# Binding an exposed strand edge on a PqqD family protein

An exposed β-strand edge poses a double chemical problem. Its backbone amides and carbonyls need precisely placed hydrogen-bond partners, while the greasy side chains around it need cover from water. The target here, the PqqD family protein of the HPr-rel-A system from Sphingobium subterraneum, presented such a site to a 67-residue minibinder. Every structure and binding effect below was computed, and nothing was measured.

Target sequence: MTHYRPAGKDALVVRSLDGFTLLYHRPSGQTHLVASPVPEIIQVLQKVDADISTLYEVLAHDFDLGDRAEAIAELTHHVDALVALGLIRPA

Starting binder: GYEIDFEELLKEVEKSGIKTNNFIITTPNGEQTQFDEESLVEAMRELRKYLSDEQLVKLFKLLKEIQ

Folding the sequences together gives this model.
């Protein structure tokens, strides 16, 4: 059960873009345009280190994530992509 | 309103000197697409498939503010 954390709170510039969120990663100079649930995942991890199960539980309080198994698979996919991009890291 | 001239926008983007972009976009259907473009001009041409010209103007303005 891997826990995750952001690569650095000050490393990301977060801005709204009418239906998307812009994430600018200062160390790499890369720009990411993301939709839910990615901004929400980032917001949780900026407050606590969390594994996928904890991410699901926190997000399910505020959002309808649908089927649990499908939601966990989708969250895992998003988290893996964020790790590969260097925006979050395993703790 | 006045319509945005996309080709004029791209001229301003080119003049800005903003060079490096790697885009991950999550569509409303939940699909993710990654664009590995080194030119912001080329990235904006691809992003036009997903974003309105108004959103592209706002994206450019935000990137300039961040720089």

In the starting model, the binder's first strand ran alongside target Q30 to L33, and its third helix lay across target V13, R15, L17, L22 and Y24. Each trial was compared with the reference, meaning the best design so far, and mutations were carried forward only where stated. Residues belong to the binder unless marked as the target's.

## The paired strand and its flanking loops

Trial 1 made T20S, at a loop residue that grazed target G29. The ranking was essentially unchanged. Serine had no lasting target contact, suggesting that the threonine methyl group contributed little.

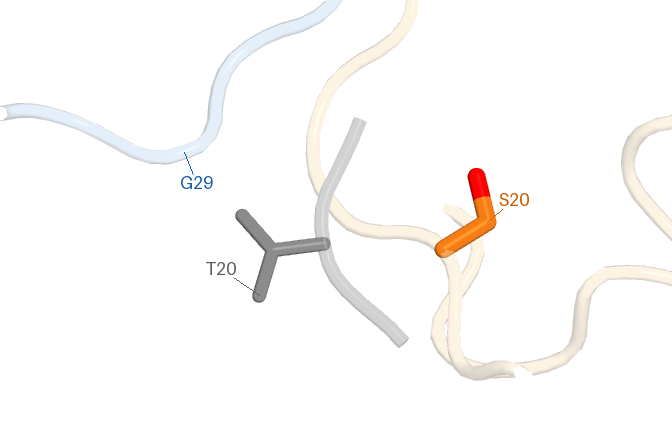
T20S near target G29, with the old side chain gray, the new one orange and target residues blue. Each close-up shows one of several predicted models, with close polar atoms joined by dashes; the text goes by what most predictions agree on, which may be fewer bonds.

Trial 2 combined I25V and Q32V. I25 rested against target F20 and L33, while Q32, on the second strand, just reached target A81. The pair ranked about level with the reference. V25 kept target L33 but lost target F20, and V32 found no steady partner. A smaller hydrophobic residue seemed tolerable at position 25.

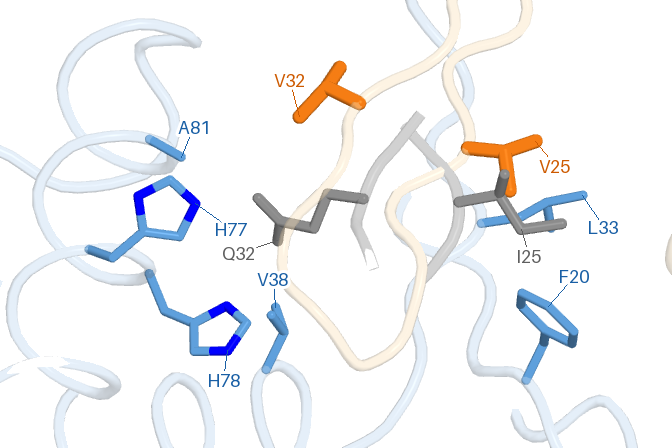
I25V and Q32V with target F20, L33, V38, H77, H78 and A81.

In trial 3, T27D replaced a first-strand threonine that had no consistent target contact. It was predicted to improve binding and entered the reference. D27 lightly touched target H78, and Q32 now leaned on target L85. A carboxylate may suit the nearby histidine, although so faint a contact is only a tentative explanation.

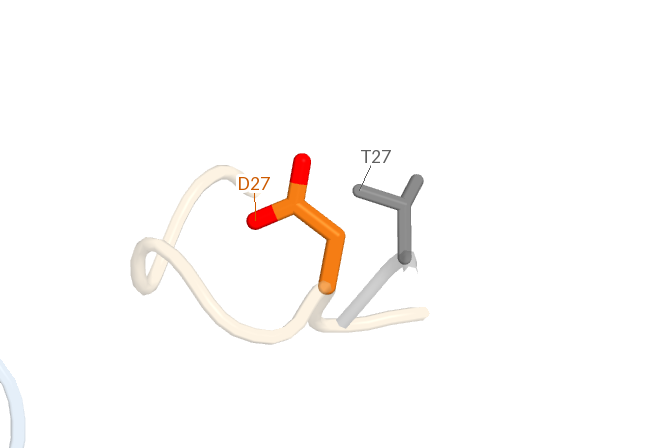
T27D, with no target residue near enough to be drawn.

Trial 4 paired F23N with T26F. F23 lay against target T31, and T26 shared a backbone hydrogen bond with target L33. This design ranked worse. N23 now bonded to the backbone of target T31, I25 took up backbone pairing with target T31 and L33, and F26 met target F20 and L33. The strand had apparently slipped by one residue into a less favorable register.

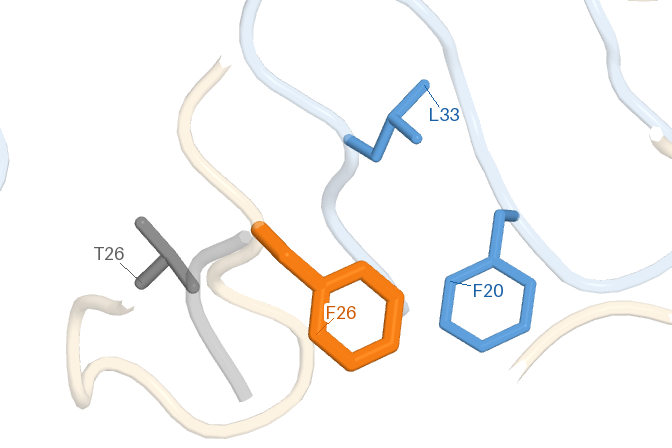
T26F with target F20 and L33, the old binder overlaid on the new pose.

Trial 5 introduced I25R where isoleucine had sat against target L33. The mutation was predicted to impair binding. Arginine only skimmed that leucine, and L62 moved from target L22 to target L17. A charged side chain was probably poor cover for this nonpolar patch.

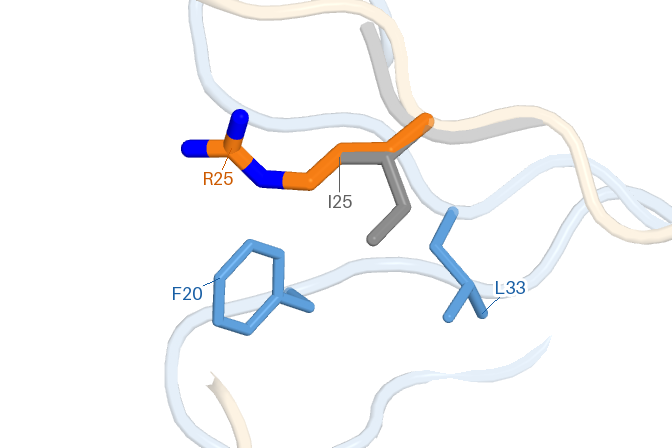
I25R beside target F20 and L33.

Trial 6 tested N29K in the turn after the first strand, where the backbone of N29 hydrogen-bonded to target H77. It ranked better and was kept alongside T27D. K29 only brushed target H77 and H78, but T26 gained a backbone bond to target A35, while N21 and N22 lost bonds at the strand's other end. The benefit may have come from how the turn seated the strand.

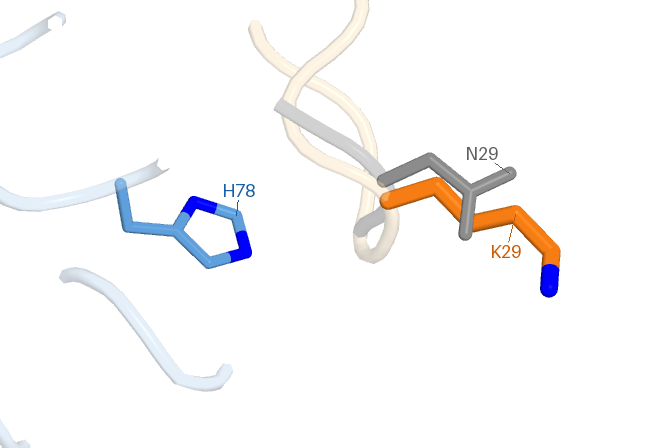
N29K near target H78.

Trial 7 made F23N alone, replacing the ring that lay on target T31. The predicted loss of binding was large. N23 made only glancing contact with target Q30, T31 and H32, and I24 lost its backbone bond to target T31. The ring likely helped hold the neighboring backbone in place.

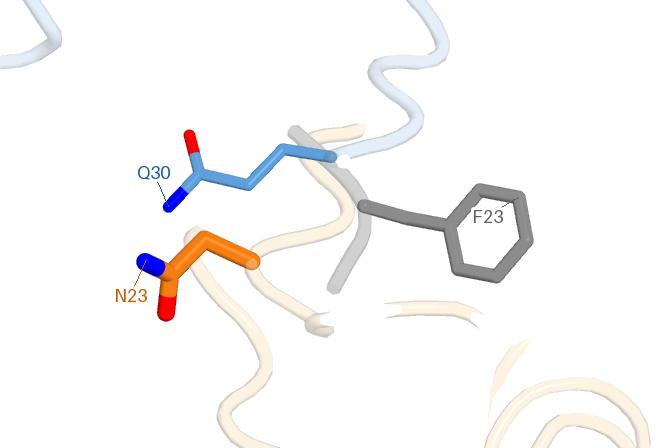
F23N near target Q30, the old binder overlaid on the new pose.

Trial 8 joined I25D with G30Q. I25 covered target F20 and L33, and G30 grazed target H77 and H78. The result ranked far worse. The binder shifted, D25 scarcely reached target L33, and the new glutamine had no stable contact. I24 lost its backbone bond to target T31, and T26 came unpaired. Placing a carboxylate against hydrophobic residues is a plausible cause, though removing glycine beside a turn could also have mattered.

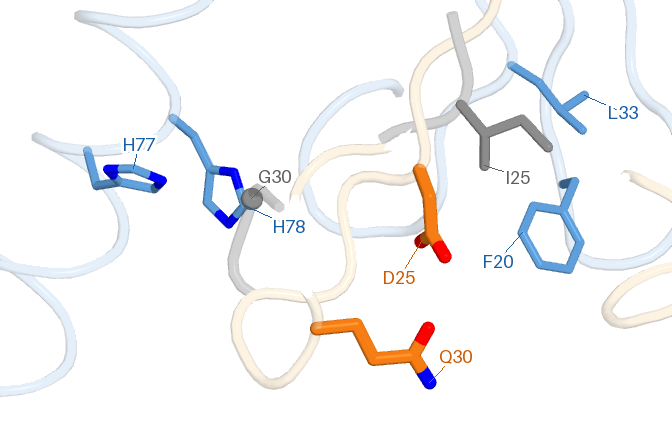
I25D and G30Q with target F20, L33, H77 and H78.

## The helical face and the adjoining strand

Trial 9 made L63A in the third helix, where leucine had only marginal contact with target T31. It ranked worse. Alanine made no steady contact, and L59 came away from target L17. L63 may have helped position the helix despite touching little of the target itself.

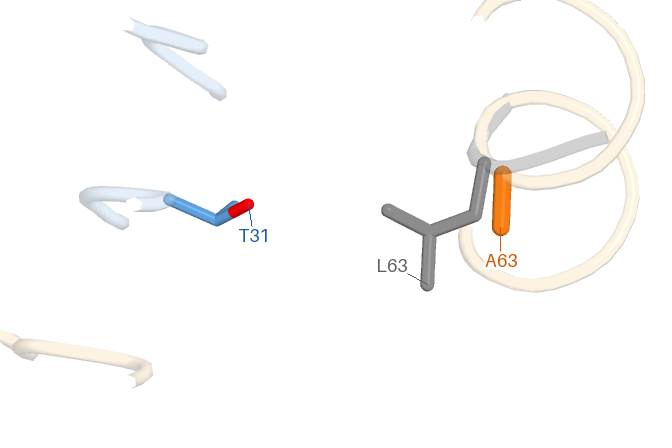
L63A near target T31.

Trial 10 combined N22H and T26F. N22 brushed target Q30 and T31, while T26 paired with the backbone of target L33 and A35. Together they were predicted to impair binding greatly. H22 kept the same faint contacts. F26 reached target V34, V38 and L85 but lost the bond to target A35. The added hydrophobic contact perhaps could not repay disturbed pairing, although neither mutation was tested alone.

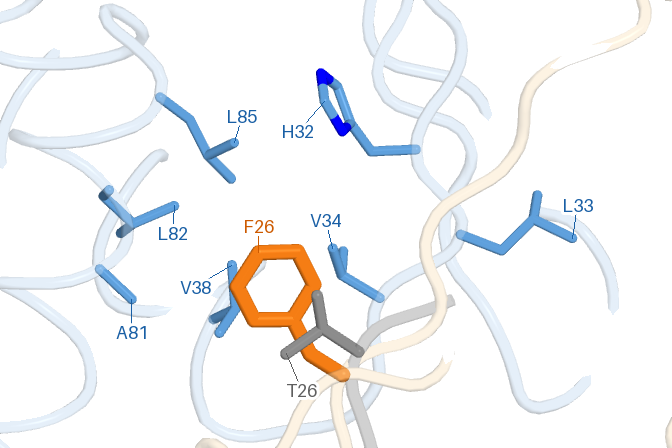
T26F among target H32, L33, V34, V38, A81, L82 and L85.

In trial 11, T20G removed a side chain that now lay at the fringe of target T31. The design ranked worse. Glycine had no persistent contact, but neither had the tolerated serine, so contacts do not explain the difference. Extra loop flexibility is one possibility.

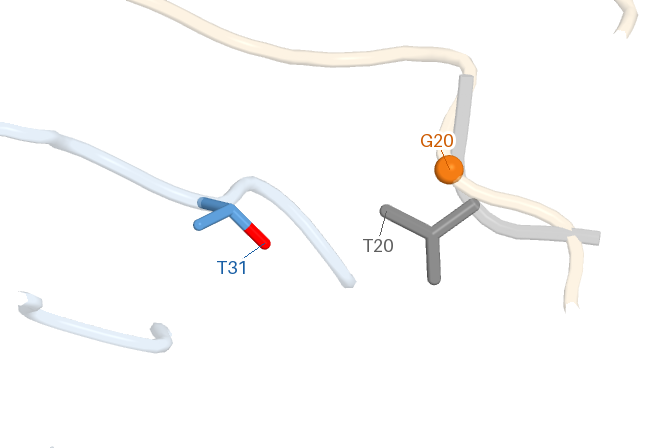
T20G near target T31.

Trial 12 made Y50L and L51R beside target F20, which Y50 touched lightly and L51 more fully. Predicted binding fell sharply. L50 lost contact, and although R51 still lay against target F20, I25 no longer did. L62 also left target L22. The pair may have disrupted the hydrophobic cluster around the target's phenylalanine.

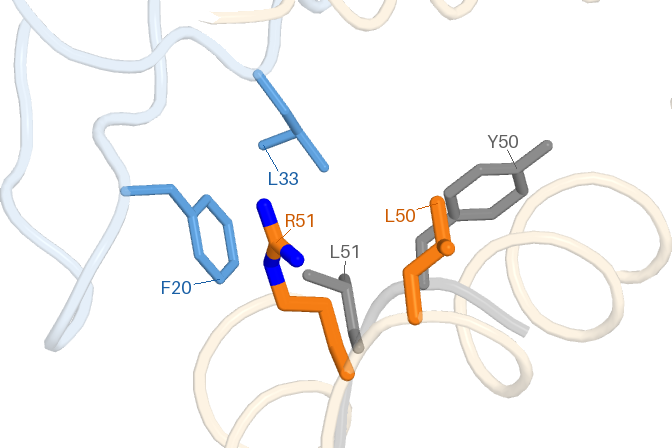
Y50L and L51R with target F20 and L33.

Trial 13 tried I66L, near the end of the third helix, where isoleucine nestled against target V13 and Y24. The swap ranked worse. Leucine retained the same partners, so the contacts offer no clear cause. Isoleucine's branch near the backbone might simply fit this surface more closely.

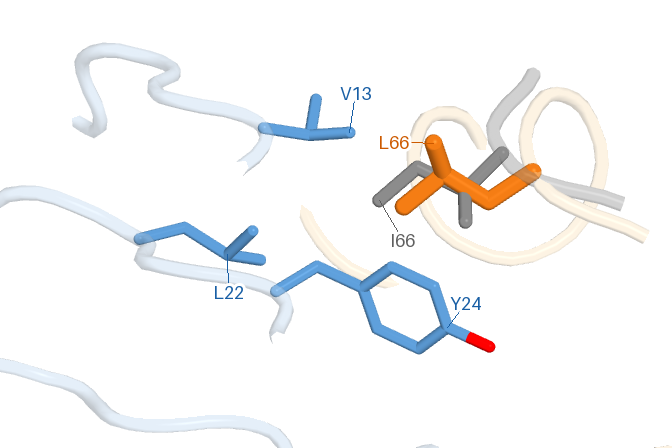
I66L with target V13, L22 and Y24.

Trial 14 coupled D27E with I66V. D27 skimmed target A35 and H78, and I66 sat on target V13 and Y24. This variant ranked far worse. Both replacements kept those contacts, leaving the size of the drop unexplained. Valine may have underfilled the patch, or the longer glutamate may have misplaced its charge.

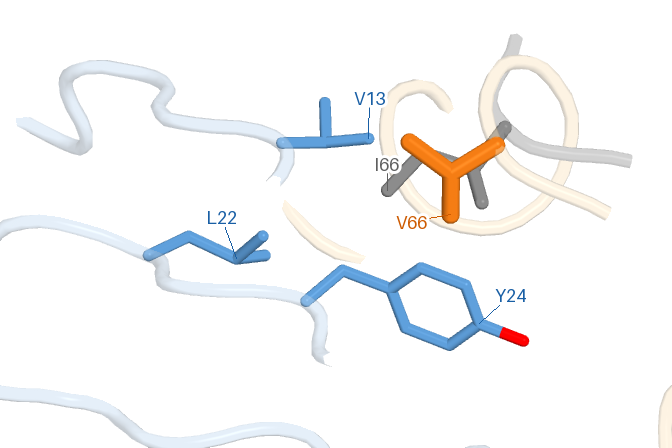
I66V with target V13, L22 and Y24.

## Around the target's T31 to A35 stretch

Trial 15 put F23T at the position resting on target T31. It was predicted to impair binding. Threonine maintained that contact, which may be why it cost less than asparagine alone had, but it presumably offered less nonpolar surface than the ring.

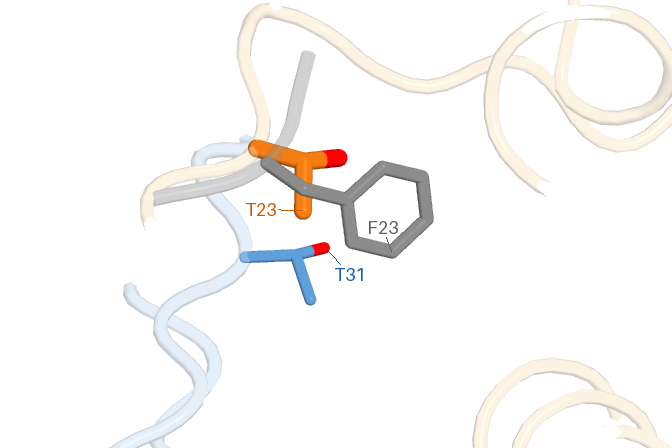
F23T beside target T31.

Trial 16 made L47Y in the second helix, at a leucine just within reach of target L33. It ranked far worse than the reference. Tyrosine made no steady target contact, and nothing else changed at the interface to account for the result. A larger, more polar side chain may have strained the binder's own core.

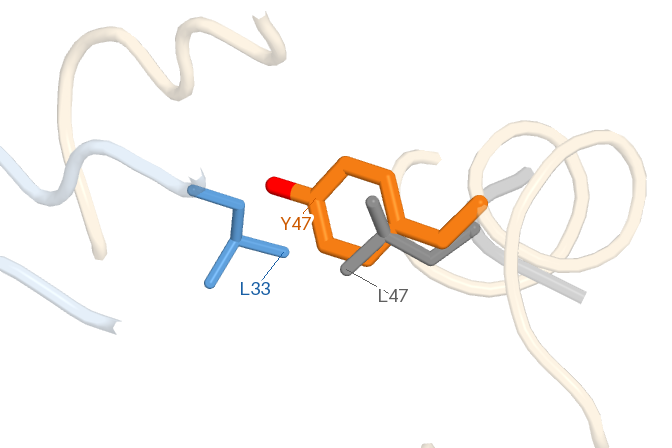
L47Y near target L33.

Trial 17 combined F23Y and P28S. F23 contacted target T31, while P28 lay against target A35 and hydrogen-bonded through its backbone to target H78. Predicted binding stayed about the same, and neither mutation was kept. Y23 held its contact, and S28 preserved the hydrogen bond while losing target A35. This was consistent with either aromatic ring serving at position 23.

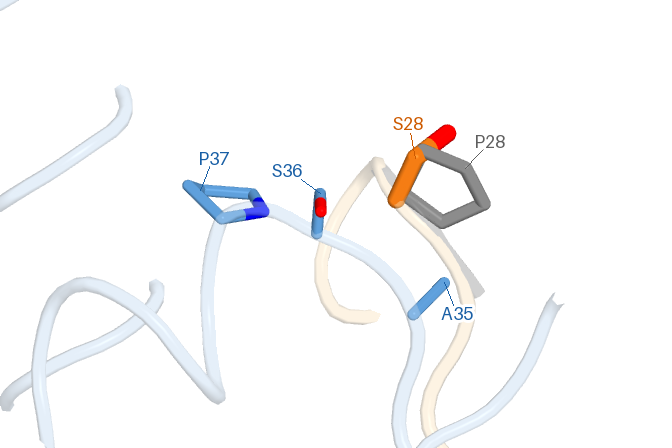
P28S with target A35, S36 and P37.

Trial 18 combined I24V and P28S. I24 paired with the backbone of target T31 and L33 and leaned on target H32, while P28 again met target A35 and H78. The design ranked better and became the reference. V24 kept the isoleucine's contacts and added target Q30, and S28 retained only the bond to target H78. Valine may sit more comfortably on the paired strand, but it was never tested without P28S, so the gain belongs to the pair.

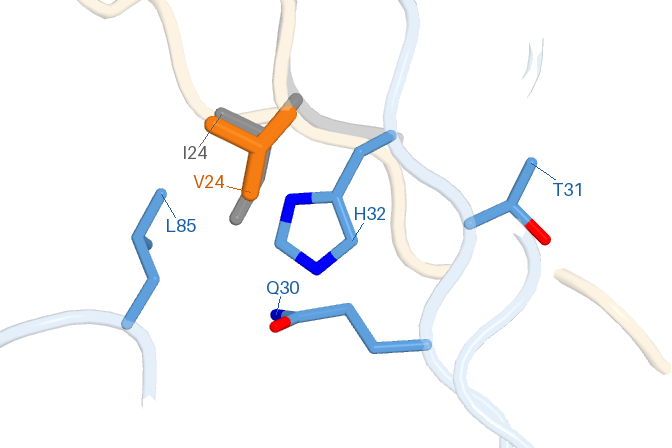
I24V with target Q30, T31, H32 and L85.

## The whole interface

The best design overall came from trial 18 and carried I24V, T27D, P28S and N29K. It ranked far better than the start, with a confidently predicted interface.

Final binder: GYEIDFEELLKEVEKSGIKTNNFVITDSKGEQTQFDEESLVEAMRELRKYLSDEQLVKLFKLLKEIQ

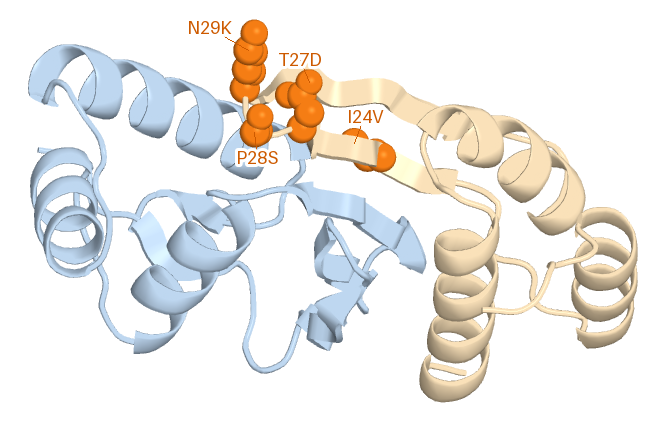
The final complex, with the target pale blue, the binder pale orange and side chains that differ from the start as orange spheres.

The predictions favor a strand held in register, with binder positions 24 and 26 pairing with the backbone of target T31, L33 and A35. Compact β-branched residues suited those positions, whereas both designs with phenylalanine at 26 ranked lower. Position 23 did best with an aromatic ring over target T31, and position 25 with isoleucine or valine against target L33. In the turn near target H77 and H78, the favored combination was polar: D27, S28 and K29.

Beside the strand, the predictions favor closely fitted aliphatic side chains: L51 on target F20, L59 and L62 around target L17, and isoleucine at 66 on target V13 and Y24. Q55 and K58, never varied, supplied a hydrogen bond and a salt bridge to target D18. The models argue against charges near target F20 and L33, glycine at position 20, and enlarging L47 or trimming L63, supporting leucines that appeared to matter despite little direct contact.